Client: The target is inositol-phosphate phosphatase: MLTKRLVDVHAFSDSQPELAVVYNPILKWLFHGIRNQGAFLNDKQIHTSKLQDLSQALVLTDWGGDRNPSVLDIKSNNIRQIISKARGVRTMGSAALHMCQIAAGNGDIFFEFGIHCWDYAAAVLIVREAGGFCCNFDGKPVDLMARNVICAGTPELANALIPLIQPVGYARD

The starting nanobody is: EVQLVESGGGLVQAGESLRLSCAASGSISEFDIAGWYRQPPGKQREGVAAITDDGNSLYAESVKGRFAISKANAKNTVYLQMNSLRPEDTAVYYCKVIADADEYWGQGTQVTVSS

Here is the predicted structure of the unmutated complex.
């Protein structure tokens, strides 16, 4: 599914963009976030779920594009660990769309290793304006160049997920 | 190869208006979404406005009510009408267009608003 983004994520005094857009022109899904004004899908305001219990959570993730067998083994084992604890796992093939589904409350937590800043930067604002939480795998505030992201409706879900997964390291963007 | 050409920038006084144009030079016939970004002196580039292929427009809060994005599909051209300009609107303005899954940027046009 082809997803288009029109956003410039940059450091301002508090490192927040003013406008973020994720657009799927096939399905006409227009996700956007405006700083301090909320997040929207086709002019309807959206909110994350507030689920805190991982055992009830729908987890979104992907293997990404890296086909190295040892990396695929790590990522596949991460998914095995998650499904042993969570309600379910789904994958849709796009980091931006995954994060927008979190923002819309249709999944509870998303994570991925090996992503690039241009793939997810817009969706960080959208998740935050929907009332959600984003961090890197170490639990620290998002560093867009770090090649990983966790986003969830609550910080409790992110904290519950982190100890279950083995990270995969990539060179910074 | 598609190129985007911005025009319409310049030096104006606070309270005046400018209209920016972004025209595709090449075979681009339709876009999925287009937008305008700006880079103020010494600051990072920031998004200003966006318009989808079916005409939905979005604005940063700092320009809402003053700026209007529009398009002329037959000309592959996107416009930004900038009214009630303020010194803080001073920036290089960039056009971005996404068409056929490809991303295109213009080279930028300077807008300077004197007090």
């Amino acid at each position: 599914m082809l997803t288009k983004r029109l956003v410039d994520v940059h450091a301002f005094s508090d490192s927040q963009p003013e406008l973020a857009v994720v657009y799927n022109p096939i399905l006409k899904w227009l996700f956007h976030g405006i700083r301090n004004q909320g997040a929207f899908l086709n002019d309807k305001q959206i909110h994350t779920s507030k689920l805190q219990d991982l055992s009830q959570a729908l987890v979104l993730t992907d293997w990404g594009g890296d086909r190295n067998p040892s990396v695929l083994d790590i990522k596949s084992n991460n998914i095995r660990q998650i499904i042993s604890k969570a309600r379910g796992v789904r994958t849709m093939g796009s980091a931006a769309l995954h994060m927008c589904q979190i923002a819309a409350g249709n999944g509870d937590i998303f994570f991925e290793f090996g992503i690039h800043c241009w793939d997810y930067a817009a969706a960080v604002l959208i998740v935050r304006e929907a009332g959600g939480f984003c961090c890197n795998f170490d639990g620290k505030p998002v560093d867009l160049m770090a090649r990983n992201v966790i986003c969830a409706g609550t910080p409790e879900l992110a904290n519950a997920l982190i100890p279950l997964i083995q990270p995969v390291g990539y060179a910074r963007d | 190869e598609v190129q985007l050409v911005e025009s319409g920038g310049g030096l104006v006084q606070a309270g005046e208006s400018l209209r920016l144009s972004c025209a595709a030079s090449g075979s681009i016939s339709e876009f999925d979404i287009a937008g305008w970004y700006r880079q103020p002196p010494g600051k990072q580039r920031e998004g200003v406005a966006a318009i989808t292929d079916d005409g939905n427009s979005l604005y940063a809060e700092s320009v809402k009510g003053r700026f209007a994005i529009s398009k002329a599909n037959a000309k592959n051209t996107v416009y930004l009408q900038m009214n009630s300009l303020r010194p803080e609107d001073t920036a290089v303005y960039y056009c971005k267009v996404i068409a056929d899954a490809d991303e295109y940027w213009g080279q930028g046009t300077q807008v300077t608003v004197s007090s």

Consultant: Every structure and binding outcome here is predicted, not measured.

Client: What happens to binding with Asn56Tyr and Lys96Trp? In the binder, CDR2's Asn56 grazes target Leu30, and CDR3's Lys96 rests on target Leu6.

Consultant: It probably deteriorates sharply. Tyr56 finds no steady partner, Trp96 meets target His10, and the binder shifts, losing its Asp32 salt bridge to target Lys4. The rings may be too bulky.

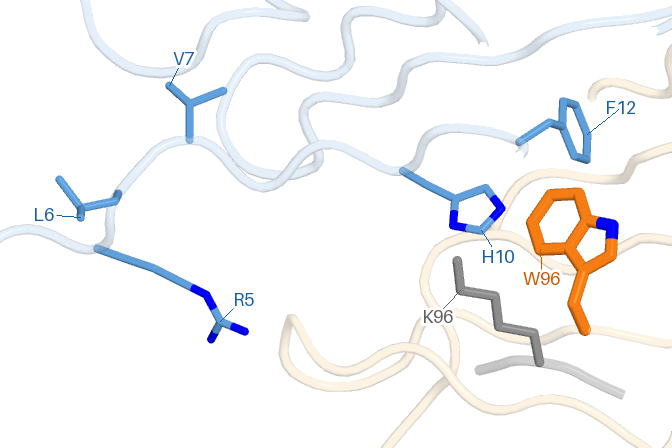
Lys96Trp, with the old side chain gray, the new one orange, and target residues including Leu6 and His10 blue. The close-ups each come from a single predicted structure, whose polar contacts are dashed; only those that persist from model to model count as bonds in the text.

Client: Verdict on Tyr59Phe and Asp100Trp? CDR2's Tyr59 brushes target Leu19 and Ile34, and CDR3's Asp100 skims target Lys4.

Consultant: Predicted to be detrimental. Trp100 makes a backbone hydrogen bond to target Arg5, but packing is lost elsewhere, including binder Tyr37 against target Leu6, which may outweigh it.

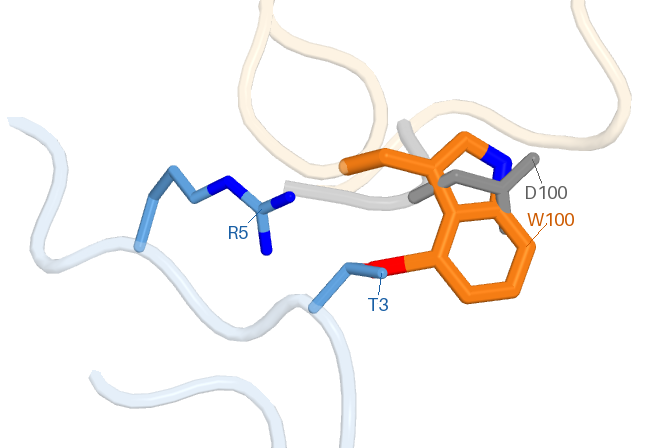
Asp100Trp beside target Thr3 and Arg5.

Client: Do Asp54Asn and Asn56Gly favour binding or disfavour it? In CDR2, Asp54 lightly touches target Tyr23 and Lys28, and Asn56 target Leu30.

Consultant: They are expected to disfavour it strongly. No reliable pose emerges, so contacts cannot explain why.

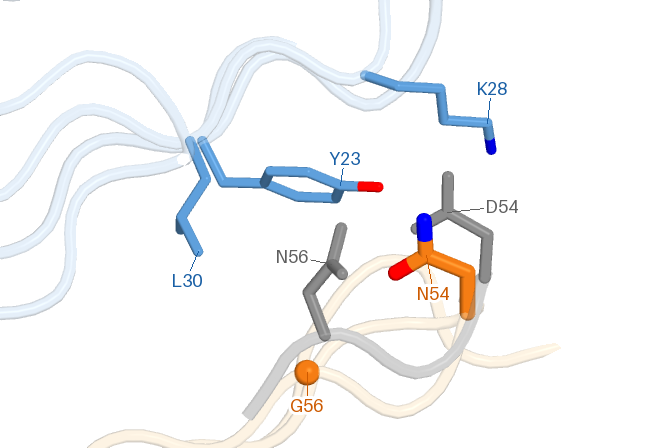
Asp54Asn and Asn56Gly with target Tyr23, Lys28 and Leu30.

Client: What happens with Ile33Leu and Asn56Arg? CDR1's Ile33 lies against target Leu6 and Tyr23, while Asn56 just reaches target Leu30.

Consultant: Binding probably improves, and this variant becomes the template for further swaps. In a shifted pose, Leu33 meets target Val9 and Tyr23. Arg56 lies on target Leu30 and hydrogen-bonds to target Asn42 and the Lys28 backbone. Arginine's reach plausibly helps, though neither swap is tested alone.

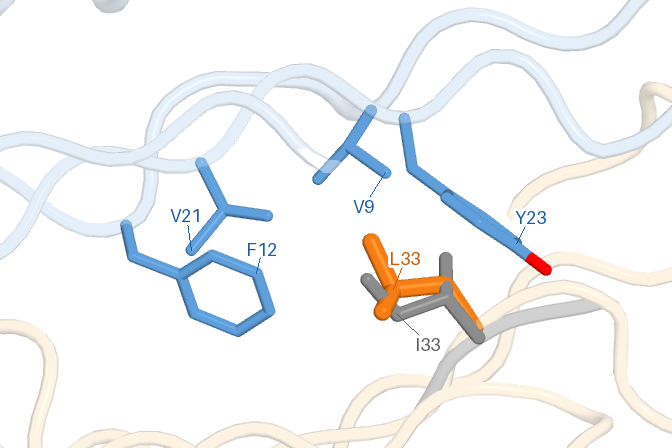
Ile33Leu near target Val9 and Tyr23, with the old binder laid onto the new pose.

Client: Verdict on Thr52Ile and Lys96Tyr? CDR2's Thr52 sits against target Tyr23 and Leu30, and Lys96 now grazes target His10.

Consultant: Very detrimental, by prediction. Ile52 keeps threonine's partners and Tyr96 meets target Val9, but binder Leu33 leaves target Tyr23, perhaps displaced by the added bulk.

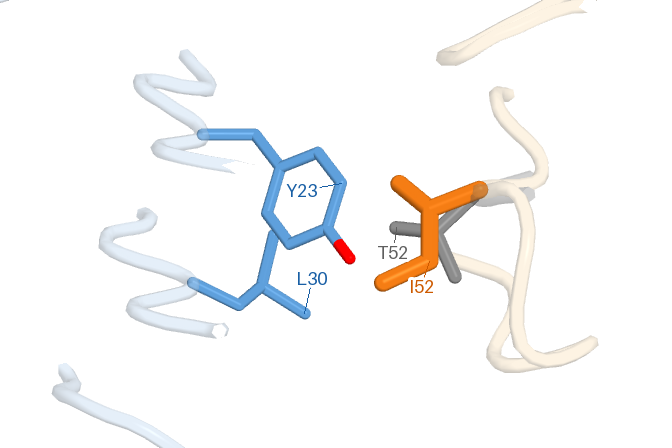
Thr52Ile with target Tyr23 and Leu30.

Client: Do Ala34Ser and Ile98Pro favour binding or disfavour it? CDR1's Ala34 has no steady target contact, and CDR3's Ile98 rests on target Val7.

Consultant: They likely disfavour it. Ser34 stays unengaged and Pro98 keeps target Val7, but binder Arg56 loses its bond to the target Lys28 backbone, suggesting an indirect effect of loop shape.

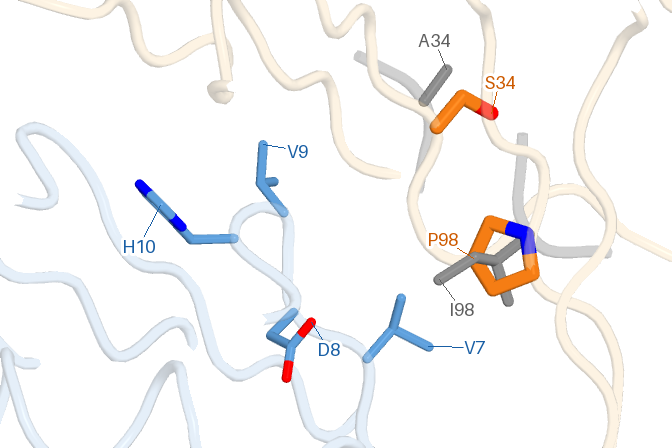
Ile98Pro and Ala34Ser with target Val7 through His10.

Client: What happens with Ile98Val and Ala101Leu in CDR3? Ile98 contacts target Val7, and Ala101 brushes target Arg5.

Consultant: Binding probably deteriorates. Val98 retains target Val7 and Leu101 settles against target Arg5, so the contacts leave the decline unexplained.

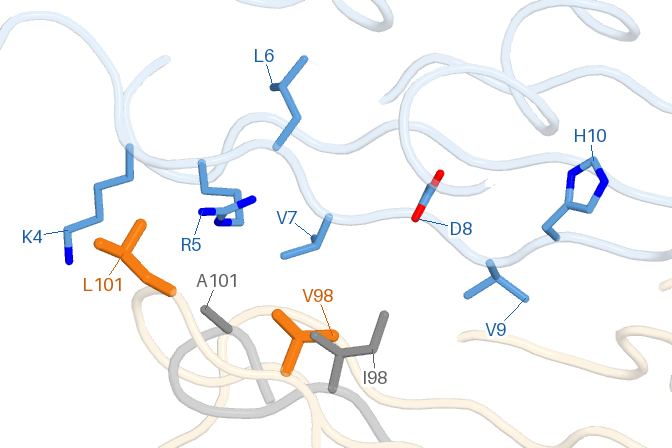
Ala101Leu and Ile98Val with target Lys4 through His10.

Client: Verdict on Ala34Met and Thr52Trp? Ala34 lacks a steady partner, while Thr52 touches target Tyr23 and Leu30.

Consultant: Predicted to be severely detrimental, with no dependable pose. Tryptophan may not fit threonine's space, though methionine could also contribute.

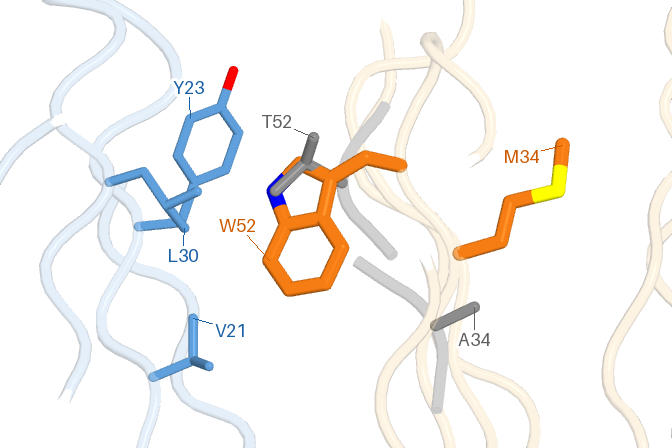
Thr52Trp and Ala34Met with target Val21, Tyr23 and Leu30.

Client: At those same positions, do Ala34Gly and Thr52Ile favour binding or disfavour it?

Consultant: They are expected to disfavour it. Gly34 stays unengaged and Ile52 keeps target Tyr23 and Leu30, but binder Arg56 loses its bond to target Lys28. Binder Leu33 leaves target Tyr23 in both Ile52 variants, hinting that isoleucine crowds it.

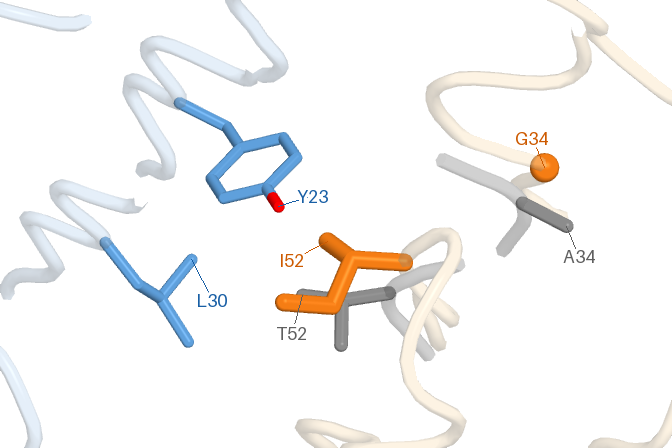
Thr52Ile and Ala34Gly with target Tyr23 and Leu30.

Client: What happens with Leu58Val and Asp100Glu? CDR2's Leu58 covers target Val21, Leu30 and His32, and Asp100 now forms a salt bridge with target Arg5.

Consultant: Binding probably improves, making this the template. Val58 meets target Leu19 and His32, and Glu100 makes a backbone hydrogen bond to target Lys4. The pose shifts: binder Leu33 gains target Lys4 and Val21, and binder Tyr37 regains target Leu6. The smaller valine may allow closer seating, but either swap could be responsible.

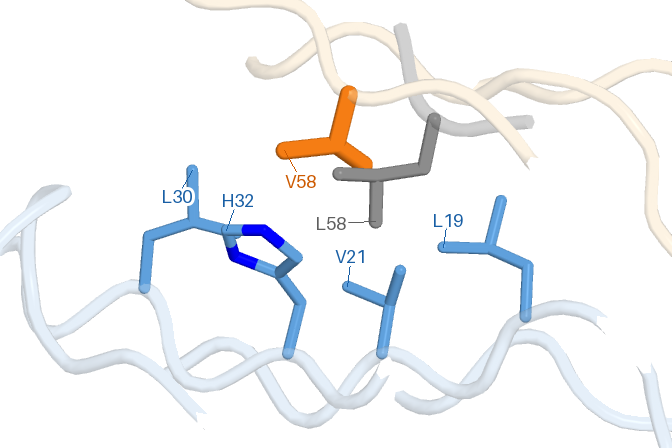
Leu58Val with target Leu19, Val21, Leu30 and His32.

Client: Verdict on Thr52Leu and Val58Asn? Thr52 adjoins target Tyr23 and Leu30, and Val58 target Leu19 and His32.

Consultant: Strongly detrimental in the predictions, which give no trustworthy pose. Leucine may crowd its site, and polar asparagine may suit valine's greasy patch poorly.

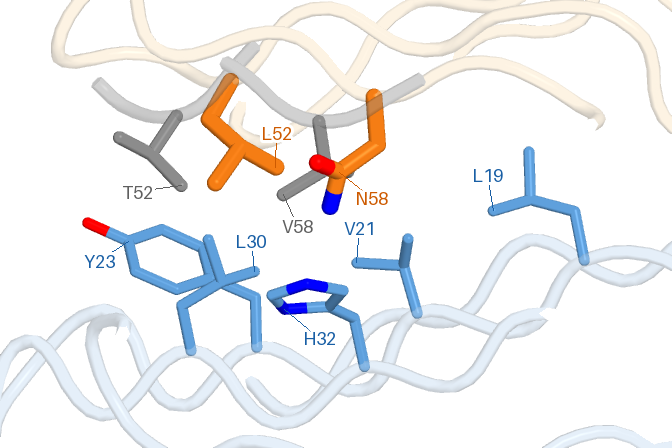
Val58Asn and Thr52Leu with target Leu19, Tyr23, Leu30 and His32.

Client: Do Thr52Met and Asp54Tyr favour binding or disfavour it? Thr52 has those same partners, and Asp54 skims target Tyr23 and Lys28.

Consultant: They likely disfavour it heavily. Met52 keeps threonine's contacts and Tyr54 leans on target Tyr23, but binder Leu33 loses target Lys4 and Val21. Binder Glu103 also nears target Asp8, possibly adding repulsion.

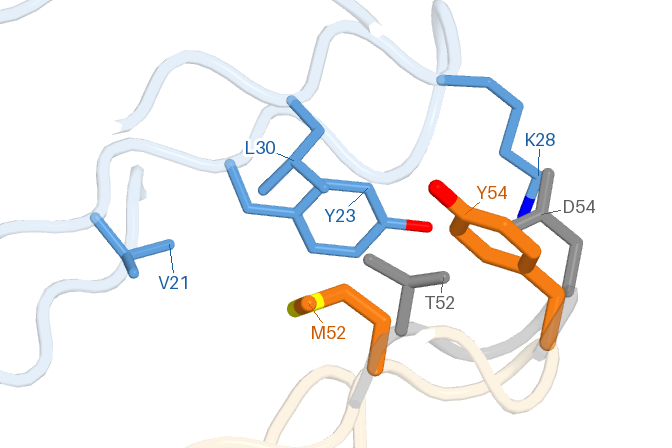
Thr52Met and Asp54Tyr with target Tyr23, Lys28 and Leu30.

Client: What happens with Gly35Lys and Asp54Asn? CDR1's Gly35 just reaches target Leu6, and Asp54 grazes target Tyr23 and Lys28.

Consultant: Binding probably deteriorates. Asn54 keeps those light contacts, and Lys35 only brushes target Asp8 and Leu19 through Val21. Binder Leu33 loses target Lys4 and Val21, so lysine may add bulk without useful packing.

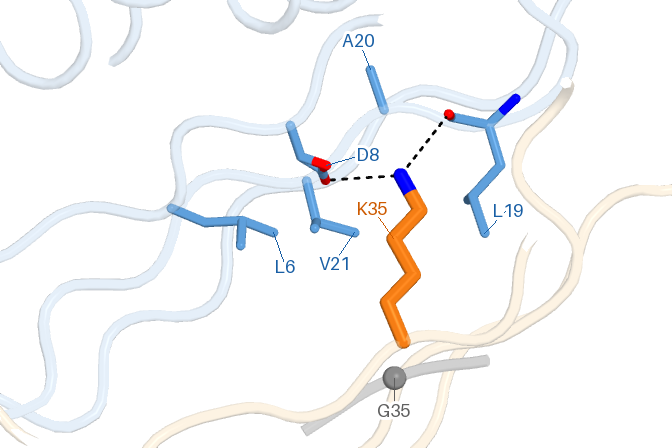
Gly35Lys with target Leu6, Asp8, Leu19 and Val21.

Client: Verdict on Ala50Phe and Asp53Thr in CDR2? Ala50 skims target Leu6, Leu19 and Val21. Asp53 packs against and hydrogen-bonds to target Tyr23, and forms a salt bridge with target Lys28.

Consultant: Predicted to be very detrimental. Phe50 rests on target Leu19, but Thr53 merely grazes aspartate's partners. Losing that hydrogen bond and charge pairing is a likely cost.

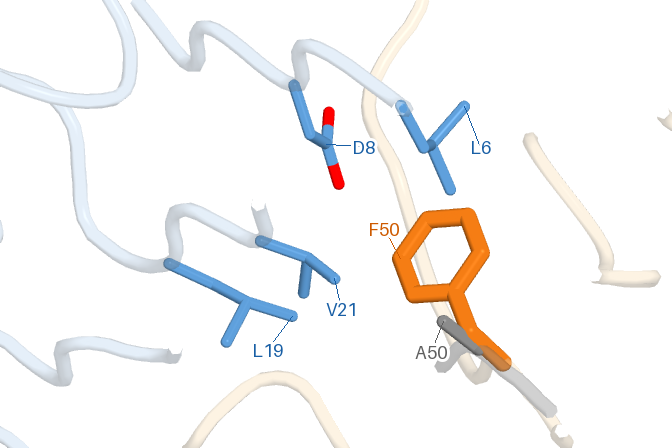
Ala50Phe with target Leu6, Asp8, Leu19 and Val21.

Client: Do Leu33Arg and Tyr59Leu favour binding or disfavour it? Leu33 nestles among target Lys4, Leu6, Val21 and Tyr23, while Tyr59 brushes target Leu19 and Ile34.

Consultant: They are expected to disfavour it greatly, and no convincing pose appears. Arginine's charge may be unwelcome in a mostly nonpolar site beside target Lys4.

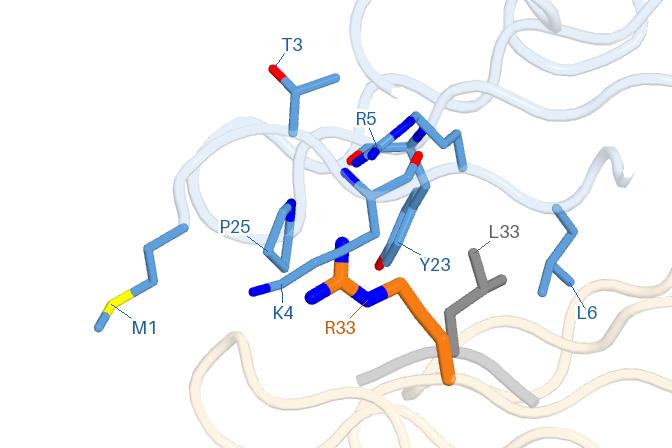
Leu33Arg near target Lys4, Leu6 and Tyr23, with the variant laid onto the template's pose.

Client: What happens with Asp53Trp and Glu103Arg? Asp53 bonds with target Tyr23 and Lys28, and CDR3's Glu103 has no steady partner.

Consultant: Binding probably deteriorates sharply. Arg103 forms a salt bridge with target Asp8, but Trp53 only skims target Tyr23. The pose shifts, breaking binder Tyr37's hydrogen bond to the target Val7 backbone. The new bridge apparently cannot repay these losses.

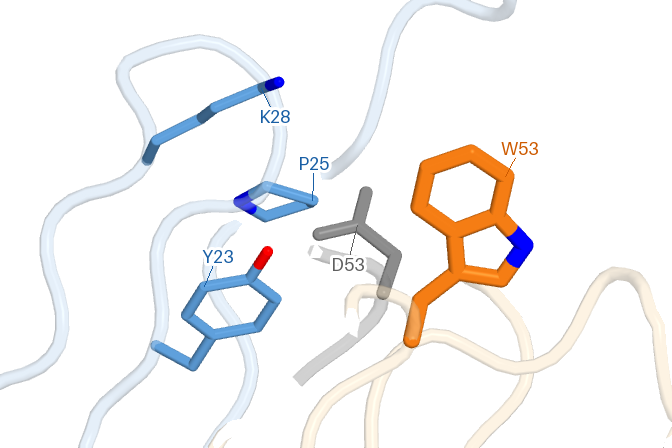
Asp53Trp with target Tyr23, Pro25 and Lys28.

Client: Verdict on Leu33Tyr and Arg56Val? Leu33 touches target Lys4, Leu6, Val21 and Tyr23, and Arg56 engages target Lys28, Leu30 and Asn42.

Consultant: Highly detrimental, by prediction. Tyr33 keeps only target Tyr23, and Val56 only target Leu30. Tyrosine seems too large, and valine's side chain cannot replace arginine's hydrogen bonds.

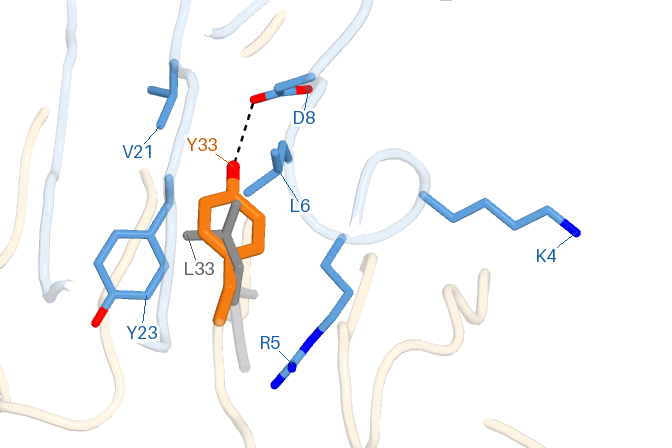
Leu33Tyr with target Lys4, Leu6, Val21 and Tyr23.

Client: Which design comes out best?

Consultant: The template carrying Ile33Leu, Asn56Arg, Leu58Val and Asp100Glu, predicted to bind far better than the start: EVQLVESGGGLVQAGESLRLSCAASGSISEFDLAGWYRQPPGKQREGVAAITDDGRSVYAESVKGRFAISKANAKNTVYLQMNSLRPEDTAVYYCKVIAEADEYWGQGTQVTVSS

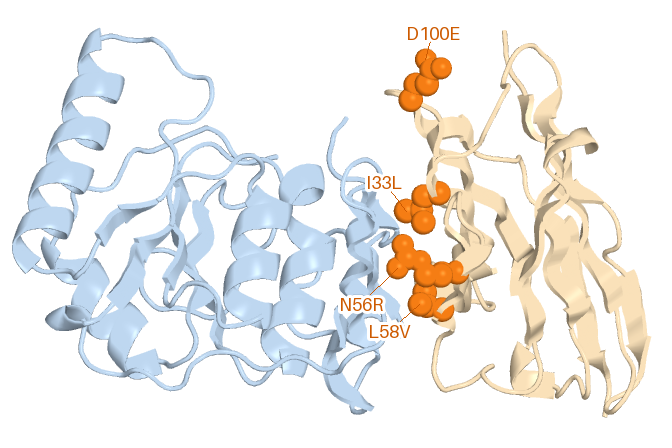
The final complex, target pale blue and binder pale orange, with side chains that differ from the start as orange spheres.

Client: What does this target want from a binder?

Consultant: The predictions favour modestly sized side chains against its strands: Leu33 among target Lys4, Leu6, Val21 and Tyr23, Thr52 on target Tyr23 and Leu30, and Val58 on target Leu19 and His32. Around these they favour polar anchors: acidic Asp53 for target Tyr23 and Lys28, long Arg56 for target Asn42 and the Lys28 backbone, framework Tyr37 for the target Val7 backbone, and Glu100's backbone bond to target Lys4.

They argue against enlarging binder position 52, removing Asp53, putting arginine or tyrosine at 33, or placing aromatics at 96. Because the swaps come in pairs, each preference is an inference, but new contacts often fail to compensate when the packing around binder Leu33 loosens.